# Design review of an antibody Fv against a DUF427 domain-containing protein

Target sequence: MTQTGEKLTIRDARTGRTIAEARADQYQKVEGNWYIDPAAVEQRVLKTTAHEYRCPYKGRCFYVDFEDGGDRTERVAWIYDDPKPGWEHIKGQYGFYAGETAAKFGKTREDARP

Starting Fv, numbered sequentially along each chain: VH: EVQLVESGGGLVQPGKSLKLSCEASGFDLSEYIMHWVRQAPGRGLESVAYITGTGGLTKYADAVKGRFTVSRDNAKNLLFLQMNILKSEDTAMYYCARFSEHSAYWGQGTMVTVSS VL: DIQMTQSPSSLPASLGDRVTINCQASQDVSGRVNWYQQKPGKAPKLLIYYASNLADGVPSRFSGSGSGRDSSFTISSLESEDIGSYYCQQNYDAPLTFGPGTKLEIK

Predicted complex (target, then binder):
């Protein structure tokens, strides 16, 4: 379980390249997943796509791919640009799988924390 | 590892109150939307209420609106359903549940019987 | 709230049969339907999510499909352990409403 208040580092699972490096005040955990402020995300290696997912509570999100040179990993993240009422706190943050779910899907991994 | 255990059911008379509890283990309750779902004997599943992780948003089925209140104590990993002004049609097995896009976790349920 | 209907309500079948259960929503749900199996005295168990994906540990004889308002659930070759009730649940817009159920019985 990720401890609140510690640095969170997210990496592309295929290349090990850093996607996000967030202080405790730049991320939150919602529905078992990380939501990270854009300021803590390496946006130069991310491409928001037209591929949608609709959450019955939060609304529509778009998947985000990792792209760096010739390396590409699909659906490493997602973003809610216009979440439903009651979910404004995640607007514009990048969502990432956490913990065992991240390991299961194999798109990203997070650095170990004490 | 994820476990949900309901408690607090029993036999009650119409018009009385009962409070159900759901103890969560294996996950941090405060991170998840939680649901109460009921099933009358021999009948189908019916959504009763849900509550967001912080408790800032709650929703209720029309049949229980104004009589039931869902709440949570995230520090203790507990979910509650306060049931007031019980009616015979509230007789059901009550489940707490956590639904996600690719998984669902249910407790084993607690039986509420409302009878004179 | 999105209302769900389900047919048939009761389905007697023989071992080895292919069985199909249908579910319809009161509005377009883009086929976003989950399917649950419930054995007597037990909590429901998720079999299919997002119309057609098998949940972890679910045998490949179970399948689902859906688009728009309509979805279906199929058991390709019925086995004795498949006795129970089956429910669809839309996962498009909260609250996540259920169909009325189909009771599957072995003849």
């Amino acid at each position: 379980m990720t401890q609140t208040g510690e640095k969170l580092t997210i990496r592309d699972a295929r290349t090990g390249r850093t996607i996000a490096e967030a202080r405790a005040d730049q991320y939150q955990k919602v529905e078992g997943n990380w939501y990270i402020d854009p300021a803590a995300v390496e946006q130069r290696v991310l491409k928001t796509t037209a591929h949608e997912y609709r959450c019955p509570y939060k609304g529509r999100c778009f998947y985000v791919d990792f792209e760096d040179g010739g390396d590409r990993t699909e659906r490493v993240a997602w973003i809610y640009d216009d979440p439903k009422p009651g979910w404004e706190h995640i607007k514009g943050q990048y969502g990432f799988y956490a913990g065992e779910t991240a390991a299961k899907f194999g798109k990203t991994r997070e650095d170990a924390r004490p | 590892e994820v476990q949900l255990v309901e408690s607090g059911g029993g036999l009650v008379q119409p018009g009385k109150s009962l409070k159900l509890s759901c103890e969560a283990s294996g996950f941090d309750l405060s991170e998840y939307i939680m649901h109460w779902v009921r099933q009358a004997p021999g009948r189908g599943l019916e959504s009763v209420a849900y509550i967001t992780g912080t408790g800032g948003l709650t929703k209720y089925a029309d049949a229980v609106k104004g009589r039931f209140t869902v709440s949570r104590d995230n520090a203790k990993n507990l979910l509650f359903l306060q049931m007031n002004i019980l009616k015979s049609e509230d007789t059901a097995m009550y489940y707490c549940a956590r639904f996600s896009e690719h998984s669902a976790y249910w407790g084993q349920g607690t039986m509420v019987t409302v009878s004179s | 709230d999105i209302q769900m209907t389900q047919s048939p309500s009761s389905l007697p079948a023989s071992l080895g049969d292919r069985v199909t259960i249908n579910c319809q929503a009161s509005q377009d749900v883009s086929g976003r339907v989950n399917w649950y199996q419930q054995k007597p005295g037990k909590a429901p168990k998720l079999l299919i999510y997002y119309a057609s994906n098998l949940a972890d540990g679910v045998p490949s004889r179970f399948s689902g499909s859906g688009s728009g308002r309509d979805s279906s659930f199929t058991i390709s070759s019925l086995e004795s352990e498949d006795i129970g009730s089956y429910y669809c649940q839309q996962n498009y817009d909260a609250p996540l409403t259920f169909g009325p159920g189909t009771k599957l019985e072995i003849k």

All structures and changes in binding described here were computational predictions, and none was checked by experiment.

## Heavy-chain Y50F

Heavy-chain Y50, in CDR-H2, lay against target Y57. Removing its hydroxyl left predicted affinity essentially unchanged, and the starting design remained the parent sequence. Phenylalanine kept the contact, suggesting that the ring was sufficient. Elsewhere, light-chain R32 lost its hydrogen bond to the backbone of target R54.

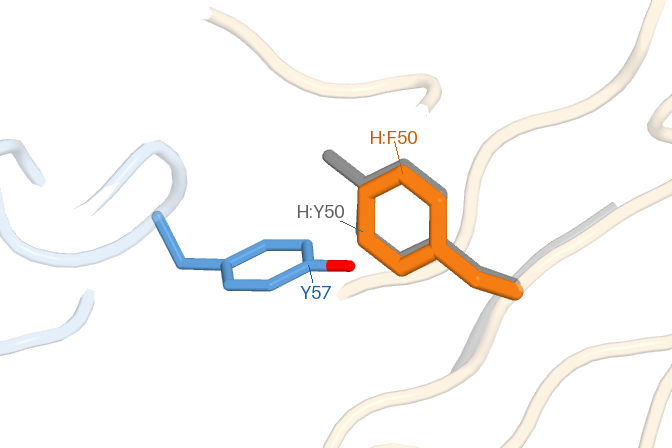
Heavy-chain Y50F beside target Y57, with the old side chain in gray, the new one in orange and the target in blue. The close-ups each come from a single predicted structure, whose polar contacts are dashed; the text counts only contacts that most of the models share.

## Heavy-chain E101F

Heavy-chain E101, in CDR-H3, rested on target Y53. Phenylalanine brought a predicted gain and was carried forward. The new ring touched both Y53 and target F105, and probably suited these aromatic neighbors better than a carboxylate had.

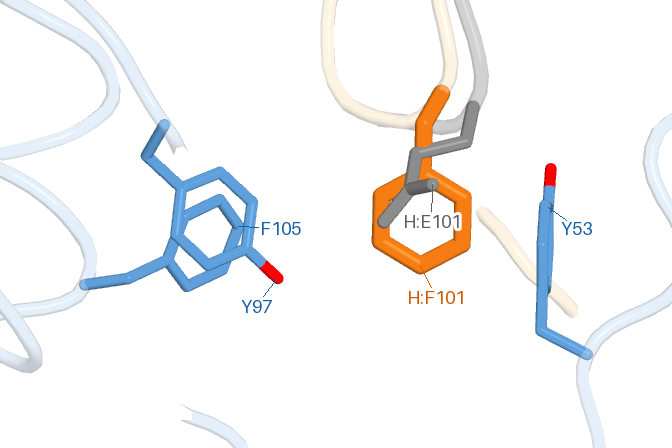
Heavy-chain E101F with target Y53, Y97 and F105.

## Heavy-chain Y32F/H102F and light-chain A94V

Heavy-chain Y32 (CDR-H1) contacted target E31 and G32, heavy-chain H102 (CDR-H3) met target K104 and F105, and light-chain A94 (CDR-L3) touched target Y57. Together, the mutations were expected to enhance affinity, and this variant became the parent sequence.

F32 kept the same partners, F102 added target E100 and T101, and V94 added target P56. Heavy-chain R98 also formed a salt bridge with target E100. Broader packing may explain the gain, although this variant could not assign it to any one mutation.

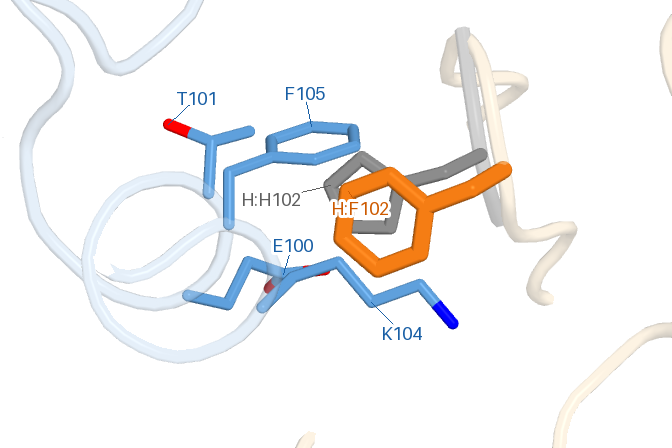
Heavy-chain H102F with target E100, T101, K104 and F105.

## Heavy-chain G53Y

Heavy-chain G53, in CDR-H2, had no consistent contact with the target. Tyrosine gave a predicted loss and was dropped. It reached target V30 and W87 and hydrogen-bonded to target H89, while light-chain D93 lost its salt bridge to target R54. The added contacts did not explain the result; the loop may have needed glycine's small size or flexibility.

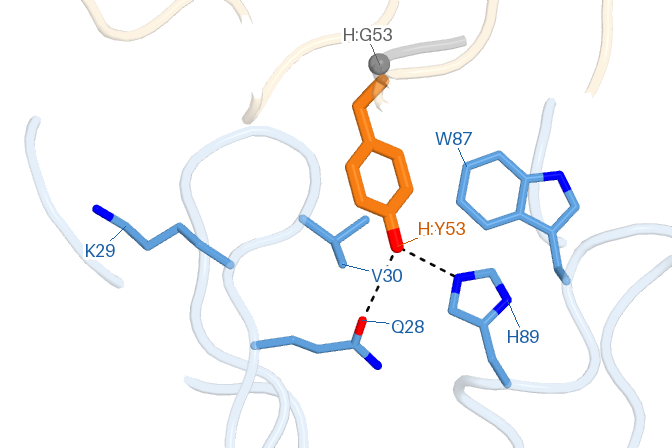
Heavy-chain G53Y with target V30, W87 and H89.

## Light-chain R32I

Light-chain R32, in CDR-L1, donated a hydrogen bond to the backbone of target R54. Isoleucine produced a predicted gain and joined the parent sequence. It packed against R54, whose backbone now bonded to light-chain Y50, although the salt bridge from light-chain D93 to R54 disappeared. A plausible reason was that a nonpolar contact had replaced a positive charge beside the target's arginine.

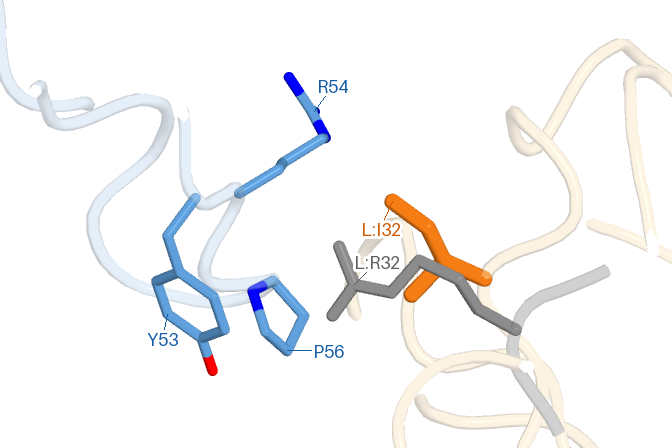
Light-chain R32I with target Y53, R54 and P56.

## Heavy-chain Y105K

Heavy-chain Y105, in CDR-H3, only grazed target E100. Lysine made no appreciable difference to predicted binding and was not retained. Despite its complementary charge, it found no lasting partner on the target, suggesting that this position was peripheral.

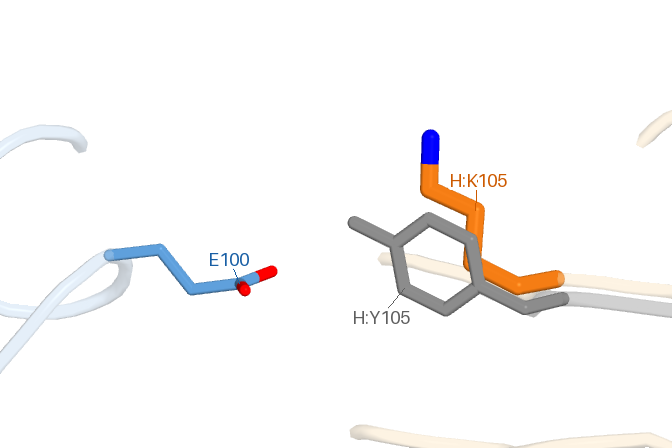
Heavy-chain Y105K with target E100.

## Heavy-chain F32Y

Heavy-chain F32 lay against target E31 and G32. Restoring the original tyrosine was predicted to be neutral, so F32 stayed. Y32 only brushed target E31 and E100, while heavy-chain E31 gained a backbone-to-backbone hydrogen bond with target G32. Either ring seemed acceptable, making Y32F an unlikely source of the earlier combined gain.

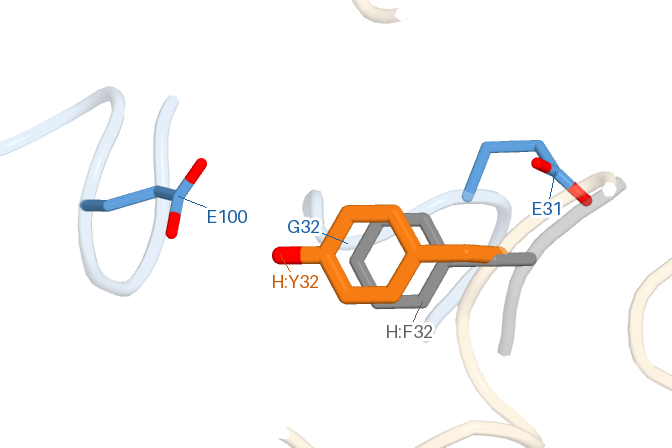
Heavy-chain F32Y with target E31, G32 and E100.

## Heavy-chain F32Y/F101W and light-chain N91L

Heavy-chain F32 contacted target E31 and G32, heavy-chain F101 met target Y53 and F105, and light-chain N91 (CDR-L3) skimmed target R54 and P56. The combination was expected to reduce affinity, and the parent sequence was kept.

Y32 and L91 preserved those contacts, and W101 added target W78 and Y97, so the contacts offered no clear cause. Since F32Y alone had been neutral, the bulk of tryptophan or the removal of asparagine's polar group were likelier explanations, but they could not be separated.

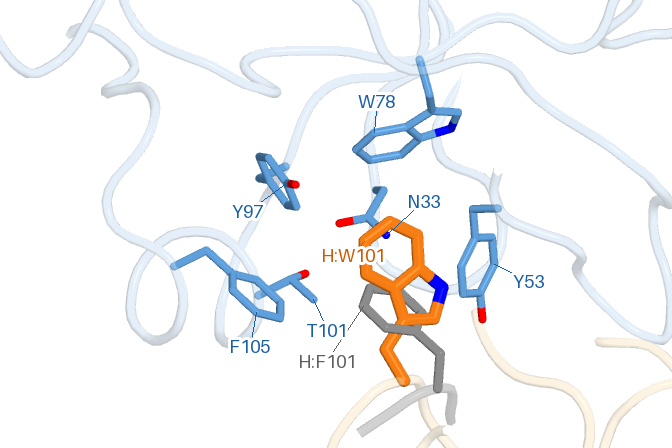
Heavy-chain F101W with target Y53, W78, Y97 and F105.

## Heavy-chain F101Y

This mutation added a hydroxyl to heavy-chain F101, the ring contacting target Y53 and F105. Predicted affinity held about level, and phenylalanine remained. Tyrosine engaged the same two residues, so its hydroxyl was apparently tolerated without contributing.

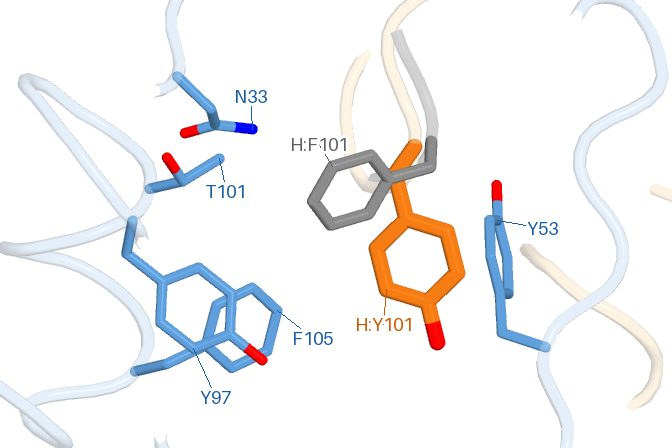
Heavy-chain F101Y with target Y53, Y97 and F105.

## Heavy-chain F101L

Here the same ring, against target Y53 and F105, gave way to a smaller aliphatic side chain. The result was a predicted loss, and the mutation was discarded. Leucine reached only Y53. The salt bridges from heavy-chain E31 to target K29 and from heavy-chain R98 to target E100 also vanished, as did heavy-chain F102's contact with E100. Like the original glutamate, leucine missed F105, suggesting that spanning both target rings mattered.

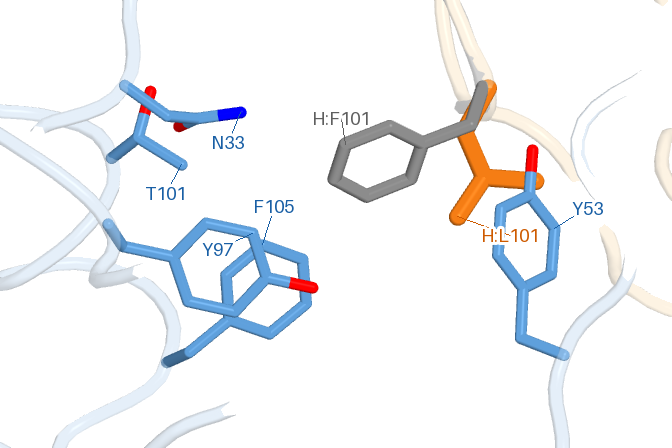
Heavy-chain F101L with target Y53, Y97 and F105.

## Light-chain Y50L/N91Y/D93E

Light-chain Y50, in CDR-L2, lay on target Y53 and bonded to the backbone of target R54. In CDR-L3, N91 grazed target R54 and P56, and D93 formed a salt bridge with target K84. Changing all three was expected to reduce affinity, and none was adopted.

Y91 packed against P56, but L50 and E93 made only glancing contacts. Heavy-chain Y105 gained a hydrogen bond to target E100, whereas heavy-chain Y50, heavy-chain F102 and light-chain I32 lost their packing against target Y57, F105 and R54, respectively. This widespread loosening probably outweighed the additions.

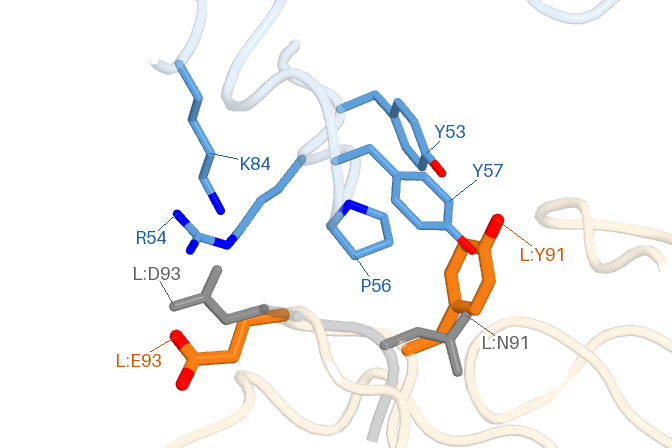
Light-chain N91Y/D93E with target Y53, R54, P56, Y57 and K84.

## Light-chain Y92E/D93G/L96M

In CDR-L3, light-chain Y92 held target R54 through packing and a backbone hydrogen bond, D93 paired with target K84, and L96 touched target P56. The variant showed a predicted loss and was set aside.

E92 and G93 barely reached P56, and M96 only brushed target Y57. Light-chain I32 and Y50 lost their interactions with R54, and Y57 exchanged its hydrogen bond with heavy-chain H35 for one with light-chain N91. Together, the mutations appeared to loosen the hold on this stretch of the target.

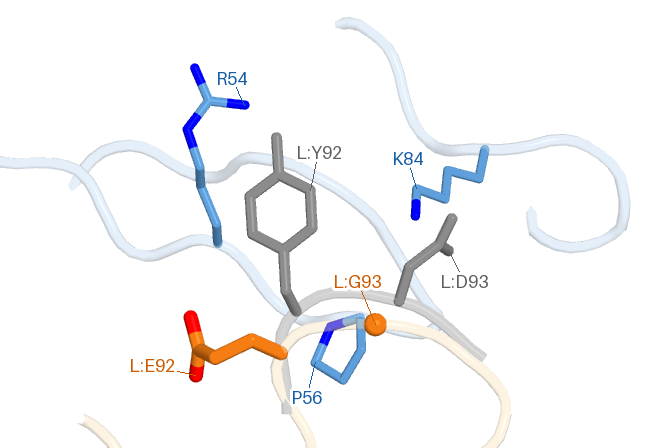
Light-chain Y92E/D93G with target R54, P56 and K84.

## Heavy-chain R98Y

Heavy-chain R98, in CDR-H3, formed a salt bridge with target E100. Tyrosine was expected to reduce affinity, so arginine stayed. Y98 made no stable target contact, and with no contact changes elsewhere, the missing charge pair was the likeliest cause.

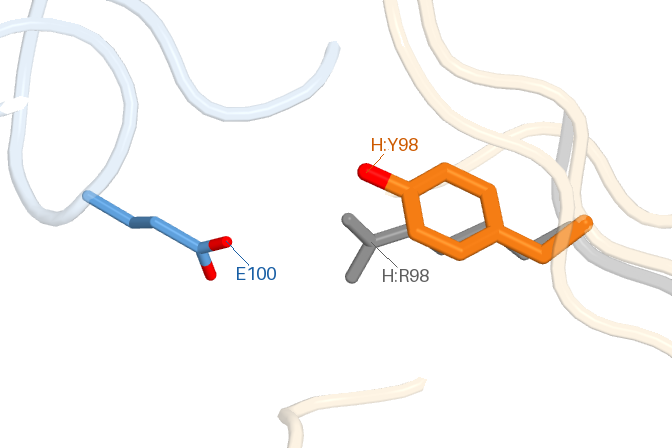
Heavy-chain R98Y with target E100.

## Light-chain V94A

Light-chain V94 sat against target P56 and Y57. Reverting to alanine scarcely altered predicted binding, and valine was kept. A94 still touched Y57 and made a backbone-to-backbone hydrogen bond with P56, while light-chain D93 regained its salt bridge to target R54. These may have offset the reduced packing. With both reversions neutral, heavy-chain H102F became the leading candidate for the earlier combined gain, although it was never tested alone.

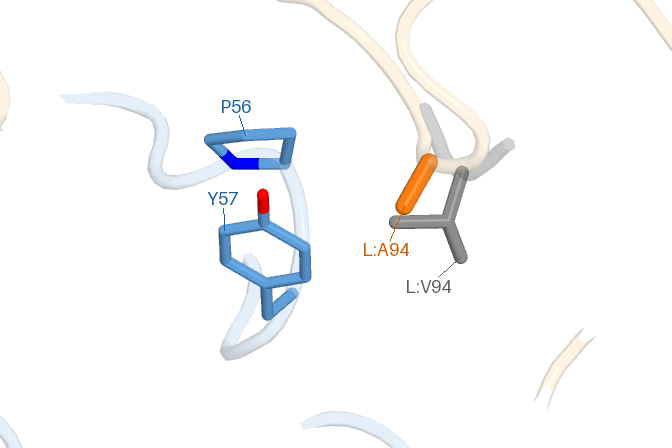
Light-chain V94A with target P56 and Y57.

## Heavy-chain I33K/R98N and light-chain D56Q

Heavy-chain I33, in CDR-H1, nestled against target E31, Y57 and W87 and made a backbone hydrogen bond to that glutamate. Heavy-chain R98 and light-chain D56 (CDR-L2) formed salt bridges with target E100 and K104, respectively. The predicted loss was large, and the parent sequence stood.

Neither N98 nor Q56 preserved its salt bridge. K33 kept isoleucine's contacts and paired with target E31, but brought a positive charge close to target K58. Heavy-chain E31 lost its bridge to target K29, and heavy-chain F101 and F102 lost their packing against target F105 and E100, respectively. New contacts from heavy-chain Y50 to target W87 and from light-chain L96 to target Y57 did not compensate. Broken charge pairs and repulsion probably contributed, in unknown proportions.

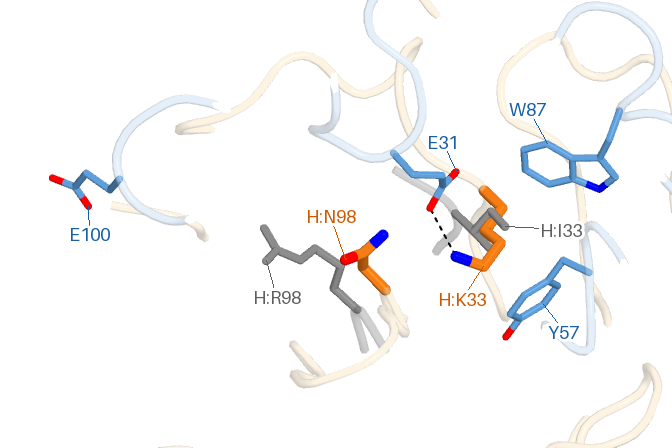
Heavy-chain I33K/R98N with target E31, Y57, W87 and E100.

## Heavy-chain Y32F/E101F/H102F and light-chain R32I/A94V

The best design carried these five mutations and showed a large predicted gain over the starting Fv, with a confidently modelled interface.

Final Fv: VH: EVQLVESGGGLVQPGKSLKLSCEASGFDLSEFIMHWVRQAPGRGLESVAYITGTGGLTKYADAVKGRFTVSRDNAKNLLFLQMNILKSEDTAMYYCARFSFFSAYWGQGTMVTVSS VL: DIQMTQSPSSLPASLGDRVTINCQASQDVSGIVNWYQQKPGKAPKLLIYYASNLADGVPSRFSGSGSGRDSSFTISSLESEDIGSYYCQQNYDVPLTFGPGTKLEIK

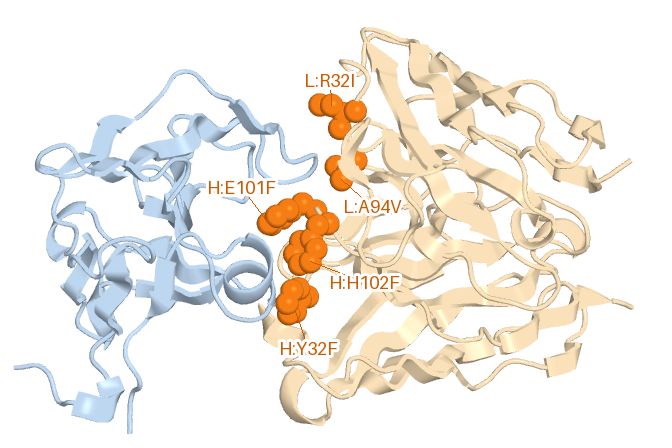
The final complex, with the target in pale blue, the Fv in pale orange and the side chains that differ from the start as orange spheres.

In the heavy chain, the predictions favored phenylalanine or tyrosine at 101 to span target Y53 and F105, and arginine at 98 to pair with target E100. With less direct support, they favored phenylalanine at 102 along the target's helical residues E100, T101, K104 and F105. Heavy-chain I33, H35 and an aromatic ring at 50 surrounded target Y57.

In the light chain, they favored isoleucine over arginine at 32, beside target R54. Light-chain Y50 and Y92 also held that residue, and the aspartates at 56 and 93 paired with target K104 and K84, although these four were only changed in combinations. Heavy-chain positions 32 and 105 and light-chain position 94 tolerated the alternatives tried.

The predictions argued against tyrosine at heavy-chain 53 or 98, leucine at heavy-chain 101, and combinations that stripped CDR-L3 contacts or removed several salt bridges. Tryptophan at heavy-chain 101 and lysine at heavy-chain 33 remained suspect, but neither was tested alone.